# An antibody Fv against a cyanobacterial DUF1257 protein

An arginine on a strand near the N-terminus marks this site on a DUF1257 domain-containing protein from Cyanobacteriota. All structures and binding changes described here came from computation, and none was observed experimentally.

Target: MSHFSTLRTKISNAEILKTSLSDLGLTVKTNADVRGYNGQRLRADIVAQLEGEYDLGWSENSDGTYDLIADLWGVAKKHNQTELINSINQKYAVNKTLAEAKQRGLENANVKLVVQ

Starting Fv: VH: QVQLVQSGAEVKKPGSSVKVSCKASGGIISDLQISWVRQAPGQGLEWMGWILPRRGIINYAQKFQGRVIITADESSNTAYMELNSLKSEDTAVYYCAKNEEGWLGLGGIEIFNAFDIWGQGTMVTVSS VL: DIVLTQTPLSLPVSLGDQASISCRSSQSLLFFGYLNVLHWYLQKPGQSPKLLIYKASDRASGVPDRFSGSGSGTDFTLKISRVEAEDLGVYFCSQSLDPSQITFGAGTKLELK

Structure prediction before any mutation:
């Protein structure tokens, strides 16, 4: 009996997601199992290990976006699920913005060098 | 738009099995979350389980665990529900239905699972 | 399992009446602290169920605005401001808080007096 479910997300950058999870102090694994109810497991591309018996996972769709995969009921038993997921989304958005700003800065610097 | 078309009515003897099909059009079965819901004559609705083929996730209602097998075949774009060890109490109309998937946006969950598209139903009669 | 109790089980009306149907859950249906995962369906005679209201209060596409859903947590209400003949049938509430244990209320038959 599986208790796993999915939420579609707009996350599309695996490296930024992994960085964001690490910034929040979570243990990150790749190509690993997500722990679910009664010892059930499901493979995901990116896994955030949580205290207790449940994890959060993310797996890429064909369009480059990631699904969040978890036993969300099980996660909620030990964690404030809302706060946890909101913190991940917020950190991802901040890190994505910082990465985009850095890239624009590098592009501007390269343009100045070429003009010189 | 997604449409779900089910196989025709069946008459079965107790102890046998039935396999009902649910063919999708307007969408790819592997991207759909398909539930099976039954309704005995004059009775309410009873959820049996769902499958999301793209993730290999299958959830069965506890009542049907061990008797129901839900599958999907991507080549035929069809989901199946097989119910084993039939009893007269299994006489019902069996529906497949598509769940609307949940989305997690920056402001929270935008949509959460509801059965937005239903097949026409398949009557299964179990009698001796 | 989360039990949904609908009242009344039968609701006789005249056309043009306001109708009100209750669904009470054995547990809070709030997901993420704000999202009520409670849905309403109408099954007309001889037809498949159709989604009317999702997330307690959001009308599905094509559903007239005489249908409204309200409530939060454990108590939910479906209202029809002016009943029309096409509204007759059986109304079911359903919850999907735990997607491995989806349940339905027993139904409320809306019928003419």
């Amino acid at each position: 009996m599986s208790h796993f479910s999915t939420l579609r997300t707009k996350i599309s950058n695996a490296e930024i997601l992994k960085t964001s999870l690490s910034d929040l102090g979570l243990t990150v694994k790749t190509n690993a199992d997500v722990r679910g109810y009664n010892g059930q497991r499901l493979r995901a591309d990116i896994v955030a290990q949580l205290e207790g018996e449940y994890d959060l996972g993310w797996s890429e769709n064909s369009d480059g976006t990631y699904d969040l995969i978890a036993d969300l009921w099980g996660v909620a038993k030990k964690h404030n699920q809302t706060e946890l997921i909101n913190s991940i989304n917020q950190k991802y958005a901040v890190n994505k913005t910082l990465a985009e700003a850095k890239q624009r800065g590098l592009e501007n610097a390269n343009v100045k060098l070429v003009v010189q | 738009q997604v449409q779900l078309v089910q196989s025709g009515a069946e008459v079965k003897k107790p102890g046998s099995s039935v396999k009902v099909s649910c063919k999708a059009s307007g969408g790819i079965i592997s991207d759909l979350q398909i539930s099976w819901v039954r309704q005995a004559p004059g009775q309410g609705l009873e959820w049996m389980g769902w499958i999301l083929p793209r993730r290999g996730i299958i959830n069965y209602a506890q009542k049907f665990q061990g008797r129901v097998i839900i599958t999907a075949d991507e080549s035929s774009n069809t989901a199946y529900m097989e119910l084993n060890s039939l009893k007269s109490e299994d006489t019902a109309v069996y529906y497949c239905a598509k769940n609307e998937e949940g989305w997690l946006g920056l402001g929270g969950i935008e949509i959460f699972n509801a059965f937005d598209i239903w097949g026409q139903g398949t009557m299964v009669t179990v009698s001796s | 399992d989360i039990v949904l109790t609908q009242t009344p089980l039968s609701l006789p009306v005249s056309l043009g009446d306001q109708a009100s149907i209750s669904c009470r859950s054995s547990q809070s249906l709030l997901f993420f602290g704000y999202l009520n995962v409670l849905h309403w369906y109408l099954q007309k005679p001889g037809q498949s169920p159709k989604l009317l209201i999702y997330k307690a209060s959001d009308r599905a596409s094509g559903v007239p605005d005489r249908f409204s859903g309200s409530g939060s947590g454990t108590d939910f209400t479906l209202k029809i401001s002016r009943v029309e003949a096409e509204d007759l049938g059986v109304y079911f509430c359903s919850q999907s808080l735990d997607p491995s244990q989806i349940t339905f209320g027993a139904g409320t038959k809306l019928e003419l007096k």

Binder residues are labelled VH or VL and numbered sequentially along each chain; unlabelled residues belong to the target. Each mutant was compared with the parent, the best design up to that point.

## The N-terminal strand and its neighbours

The first mutant combined VH I57->K, VH L106->V and VL S100->A. VH I57 had packed against F4 and L42, while VH L106 grazed N89 and A93, and VL S100 grazed S2 and H3. The set was predicted to be strongly deleterious. No reliable pose emerged, perhaps because lysine brought charge to a hydrophobic patch.

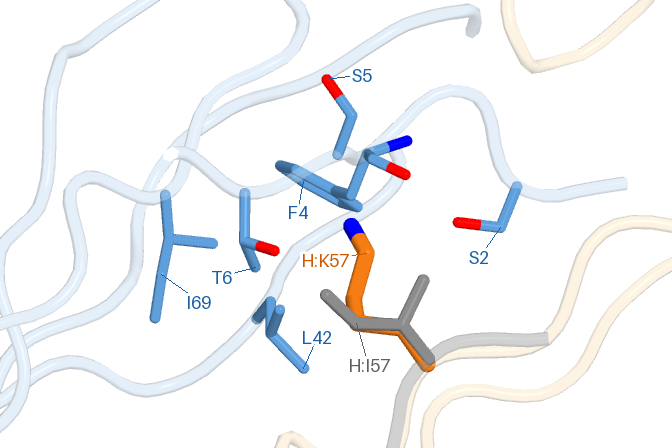
VH I57->K overlaid on the parent's pose near F4 and L42, with the old side chain gray, the new one orange and target residues blue. Throughout, dashed lines are the polar contacts of just the one model drawn; a bond that most other predictions lack is treated as absent in the text.

VH R54->S came with VH G105->Y. The arginine had bonded to N61 and formed a salt bridge with D67, despite the like charge of R8 nearby; the glycine only brushed N89. This pair was predicted to be highly deleterious. VH Y105 made a backbone hydrogen bond to N89, but VH S54 had no stable contact, suggesting that serine was too short.

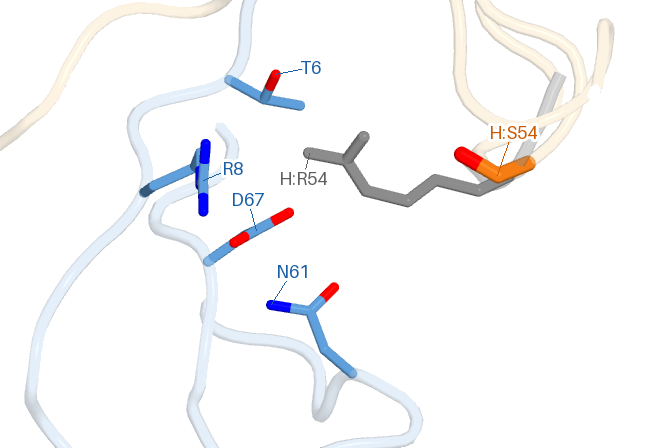
VH R54->S beside R8, N61 and D67.

VH W103->H changed a ring lying against R8, and the accompanying VH I111->G removed a side chain with no lasting contact. The predicted effect was neutral. Histidine still packed on R8, so the large indole appeared dispensable.

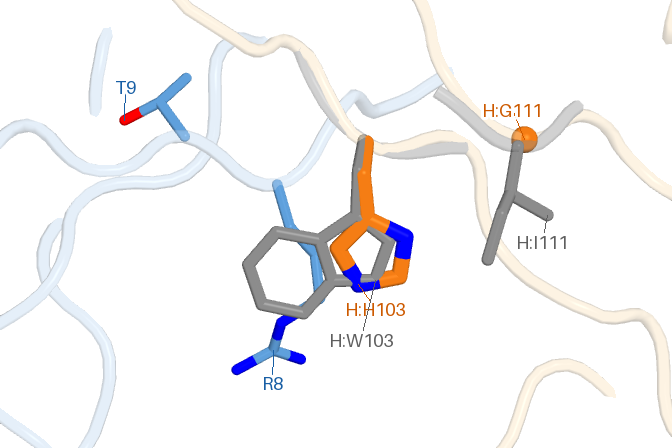
VH W103->H and VH I111->G near R8 and T9.

VH R54->D reversed the charge facing D67, while VH F112->M replaced a ring resting on L7. Together they were predicted to be markedly deleterious. Neither new residue held the target, and VH R55 lost its hydrogen bond to the E60 backbone. Repulsion from D67 was a plausible cause.

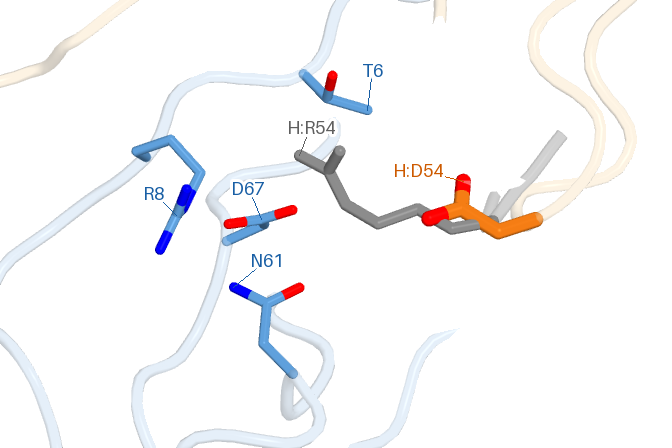
VH R54->D near R8, N61 and D67.

## CDR-H3 along R8

VH G102->E and VH W103->Y altered the glycine whose backbone bonded to that of R8 and the ring beside it. The prediction was strongly deleterious, with no dependable pose. Since position 103 had accepted histidine, the glutamate was the likelier culprit.

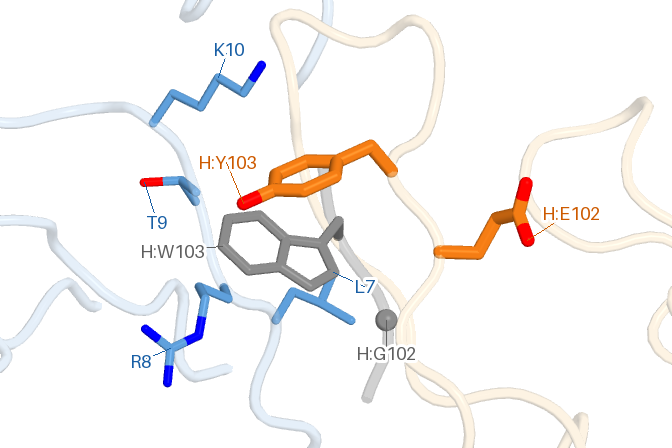
VH G102->E and VH W103->Y beside L7, R8, T9 and K10.

Another mutant shrank side chains packed on R8 (VH W103->E) and L7 (VH I109->V and VH F112->G). It was predicted to be neutral. Glutamate still lay along R8, though the other two residues lost touch with L7. Neither an aromatic ring at 103 nor those L7 contacts seemed essential in this combination.

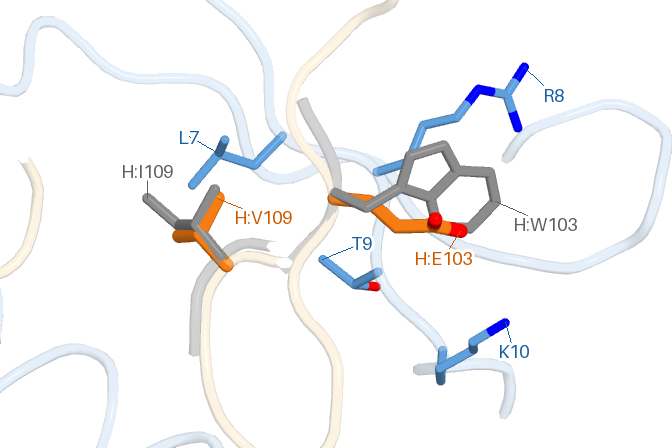
VH W103->E and VH I109->V near L7 and R8.

VH G102->F, at the backbone pairing with R8, was joined by VL F31->Y, where phenylalanine had rested on L72. These swaps were predicted to be severely deleterious. The pose became uncertain; either crowding at the strand or a hydroxyl near L72 could have been responsible.

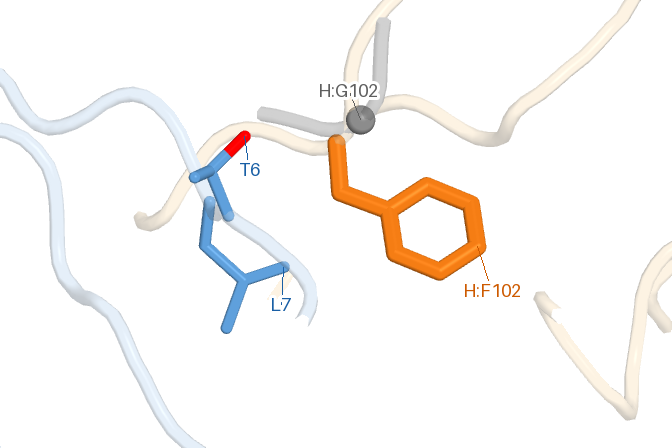
VH G102->F beside T6 and L7.

VH G102->Q varied the same glycine, together with VL F32->L, whose original ring contacted Q81, T82 and I85. Here the predicted result was neutral. Glutamine kept the R8 backbone bond and packed on L7, so glycine was not obligatory. VL L32 only skimmed the helix, but new contacts, including a salt bridge from VH D31 to R8, may have compensated.

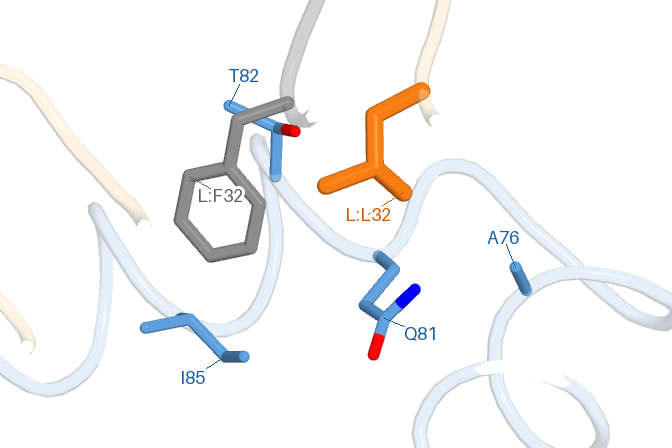
VL F32->L facing A76, Q81, T82 and I85.

## The D67 patch and the helices

VH R55->H, VH G105->E and VL D98->H were made together. VH R55 had packed on S59 and I69, bonded to E60 and N61, and paired with D67. VH G105 had brushed N89, and VL D98 had brushed H3 and W73. The combination was predicted to be beneficial and became the parent.

VH H55 retained the packing and hydrogen-bonded to N61 and D67, while VH E105 remained peripheral. VL H98 both packed on and hydrogen-bonded to W73. That ring contact offered a reasonable explanation, although no mutant isolated it.

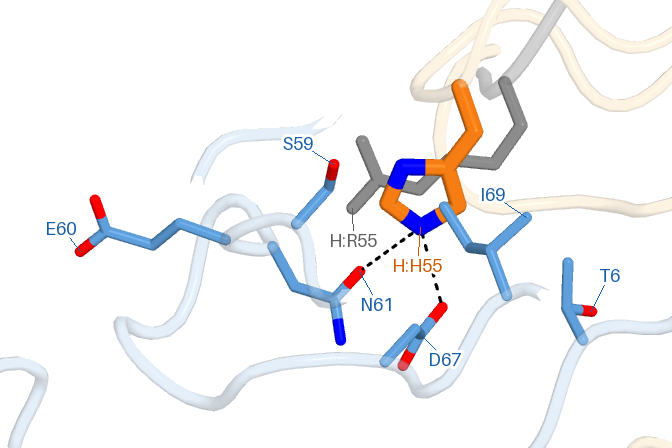
VH R55->H among S59, N61, D67 and I69.

VH E105->H changed a residue at the fringe of K10 and N89, and VH F115->M one without steady target contact. This mutant, predicted to be beneficial, was carried forward. The contacts did not explain the gain: histidine scarcely reached N89, methionine stayed off the target, and VH R54 even lost its bonds to N61 and D67.

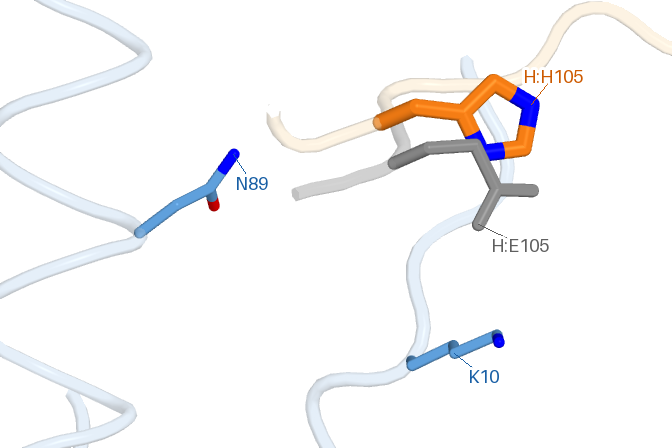
VH E105->H near K10 and N89.

VH I57->L, VH G102->R and VL F32->L revisited residues touching, respectively, F4 and L42, the R8 backbone, and W73, A76 and Q81. The trio was predicted to be strongly deleterious. Both leucines kept much of the packing, and arginine preserved the backbone pairing while bonding to the T6 backbone. However, VH N59 lost its bond to F4, and VL L97 its bond to W73. Positive charge beside R8 may have disturbed the fit.

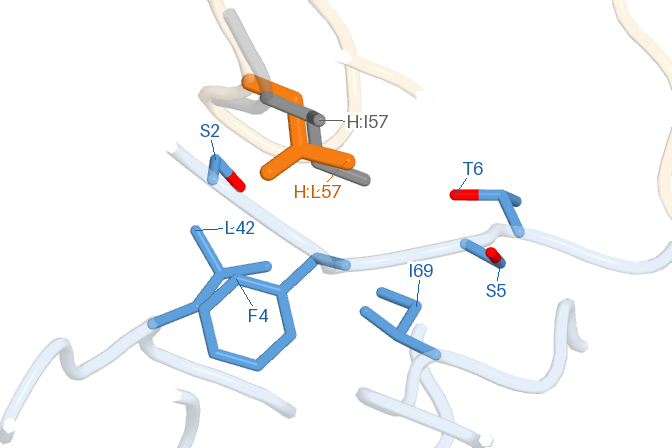
VH I57->L near F4, L42 and I69.

## The rim and the N-terminus

VH E100->Q and VL L35->I involved residues that made no persistent target contact. They were predicted to be neutral. Their replacements also stayed clear, as might be expected of conservative swaps outside the interface.

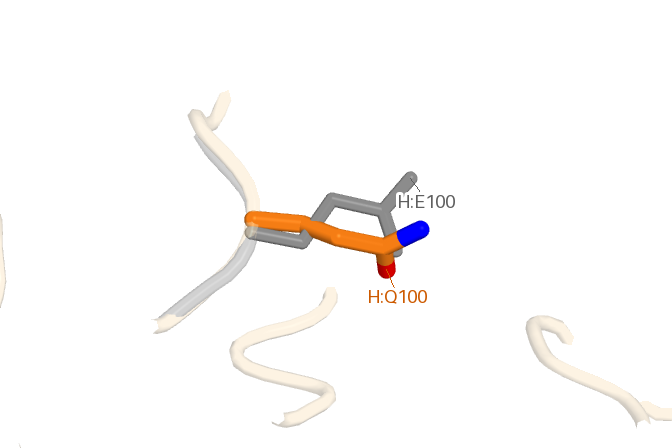
VH E100->Q, with no target residue close enough to be drawn.

The next mutant carried VH R54->N, VH I57->V and VL L97->I. The old residues had touched N61 and S62, F4 and L42, and W73, respectively. The predicted effect was deleterious. Asparagine bonded to N61 and isoleucine preserved the W73 contacts, but valine packed on T6 instead of F4 and L42. Shortening the two VH side chains probably cost useful reach.

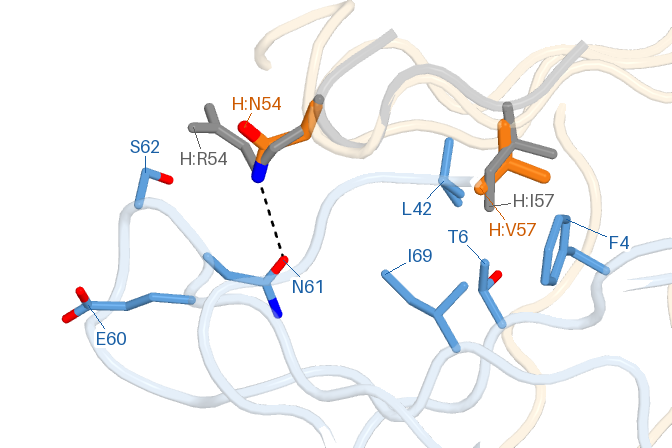
VH I57->V and VH R54->N near F4, T6, L42, N61 and S62.

VH L52->T replaced a leucine packed on T6, and VL S100->H a serine that skirted M1, S2 and H3. The pair was predicted to be beneficial and was retained. Threonine made little contact with T6, but histidine packed on H3, VH R54 regained its D67 salt bridge, and VH D31 made a backbone hydrogen bond to R8. The added ring may have helped, though the swaps were never separated.

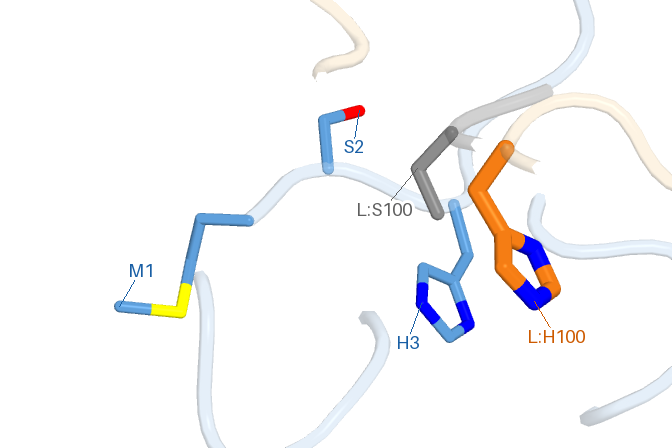
VL S100->H beside M1, S2 and H3.

## What the predictions favored

The best design carried VH L52->T, R55->H, G105->H and F115->M, with VL D98->H and S100->H. It was predicted to bind far better than the start, through a confidently modelled interface.

Final Fv: VH: QVQLVQSGAEVKKPGSSVKVSCKASGGIISDLQISWVRQAPGQGLEWMGWITPRHGIINYAQKFQGRVIITADESSNTAYMELNSLKSEDTAVYYCAKNEEGWLHLGGIEIFNAMDIWGQGTMVTVSS VL: DIVLTQTPLSLPVSLGDQASISCRSSQSLLFFGYLNVLHWYLQKPGQSPKLLIYKASDRASGVPDRFSGSGSGTDFTLKISRVEAEDLGVYFCSQSLHPHQITFGAGTKLELK

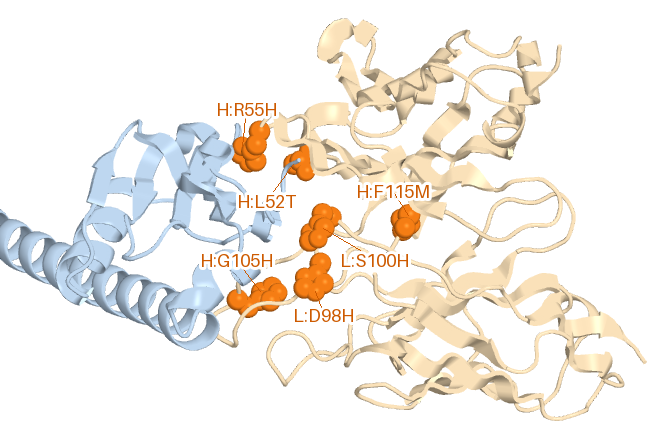
The final complex, with the target pale blue, the binder pale orange and side chains that differ from the start as orange spheres.

The predictions favored an interface centred on R8, with backbone bonds from VH G102 and L104 and a salt bridge from VH E101. Around it, they favored a long cation at VH 54 and a hydrogen-bonding histidine at VH 55 toward D67, and isoleucine at VH 57 against L42. Hydrophobic CDR-H3 residues covered L7 and I85, while VL F31, F32, L97 and H98 gathered around W73, and VL H100 met H3.

VH 103 tolerated varied side chains. The choices to avoid, all inferred from combined swaps, were short or acidic residues at VH 54, departures from isoleucine at VH 57, and charged or aromatic residues at VH 102.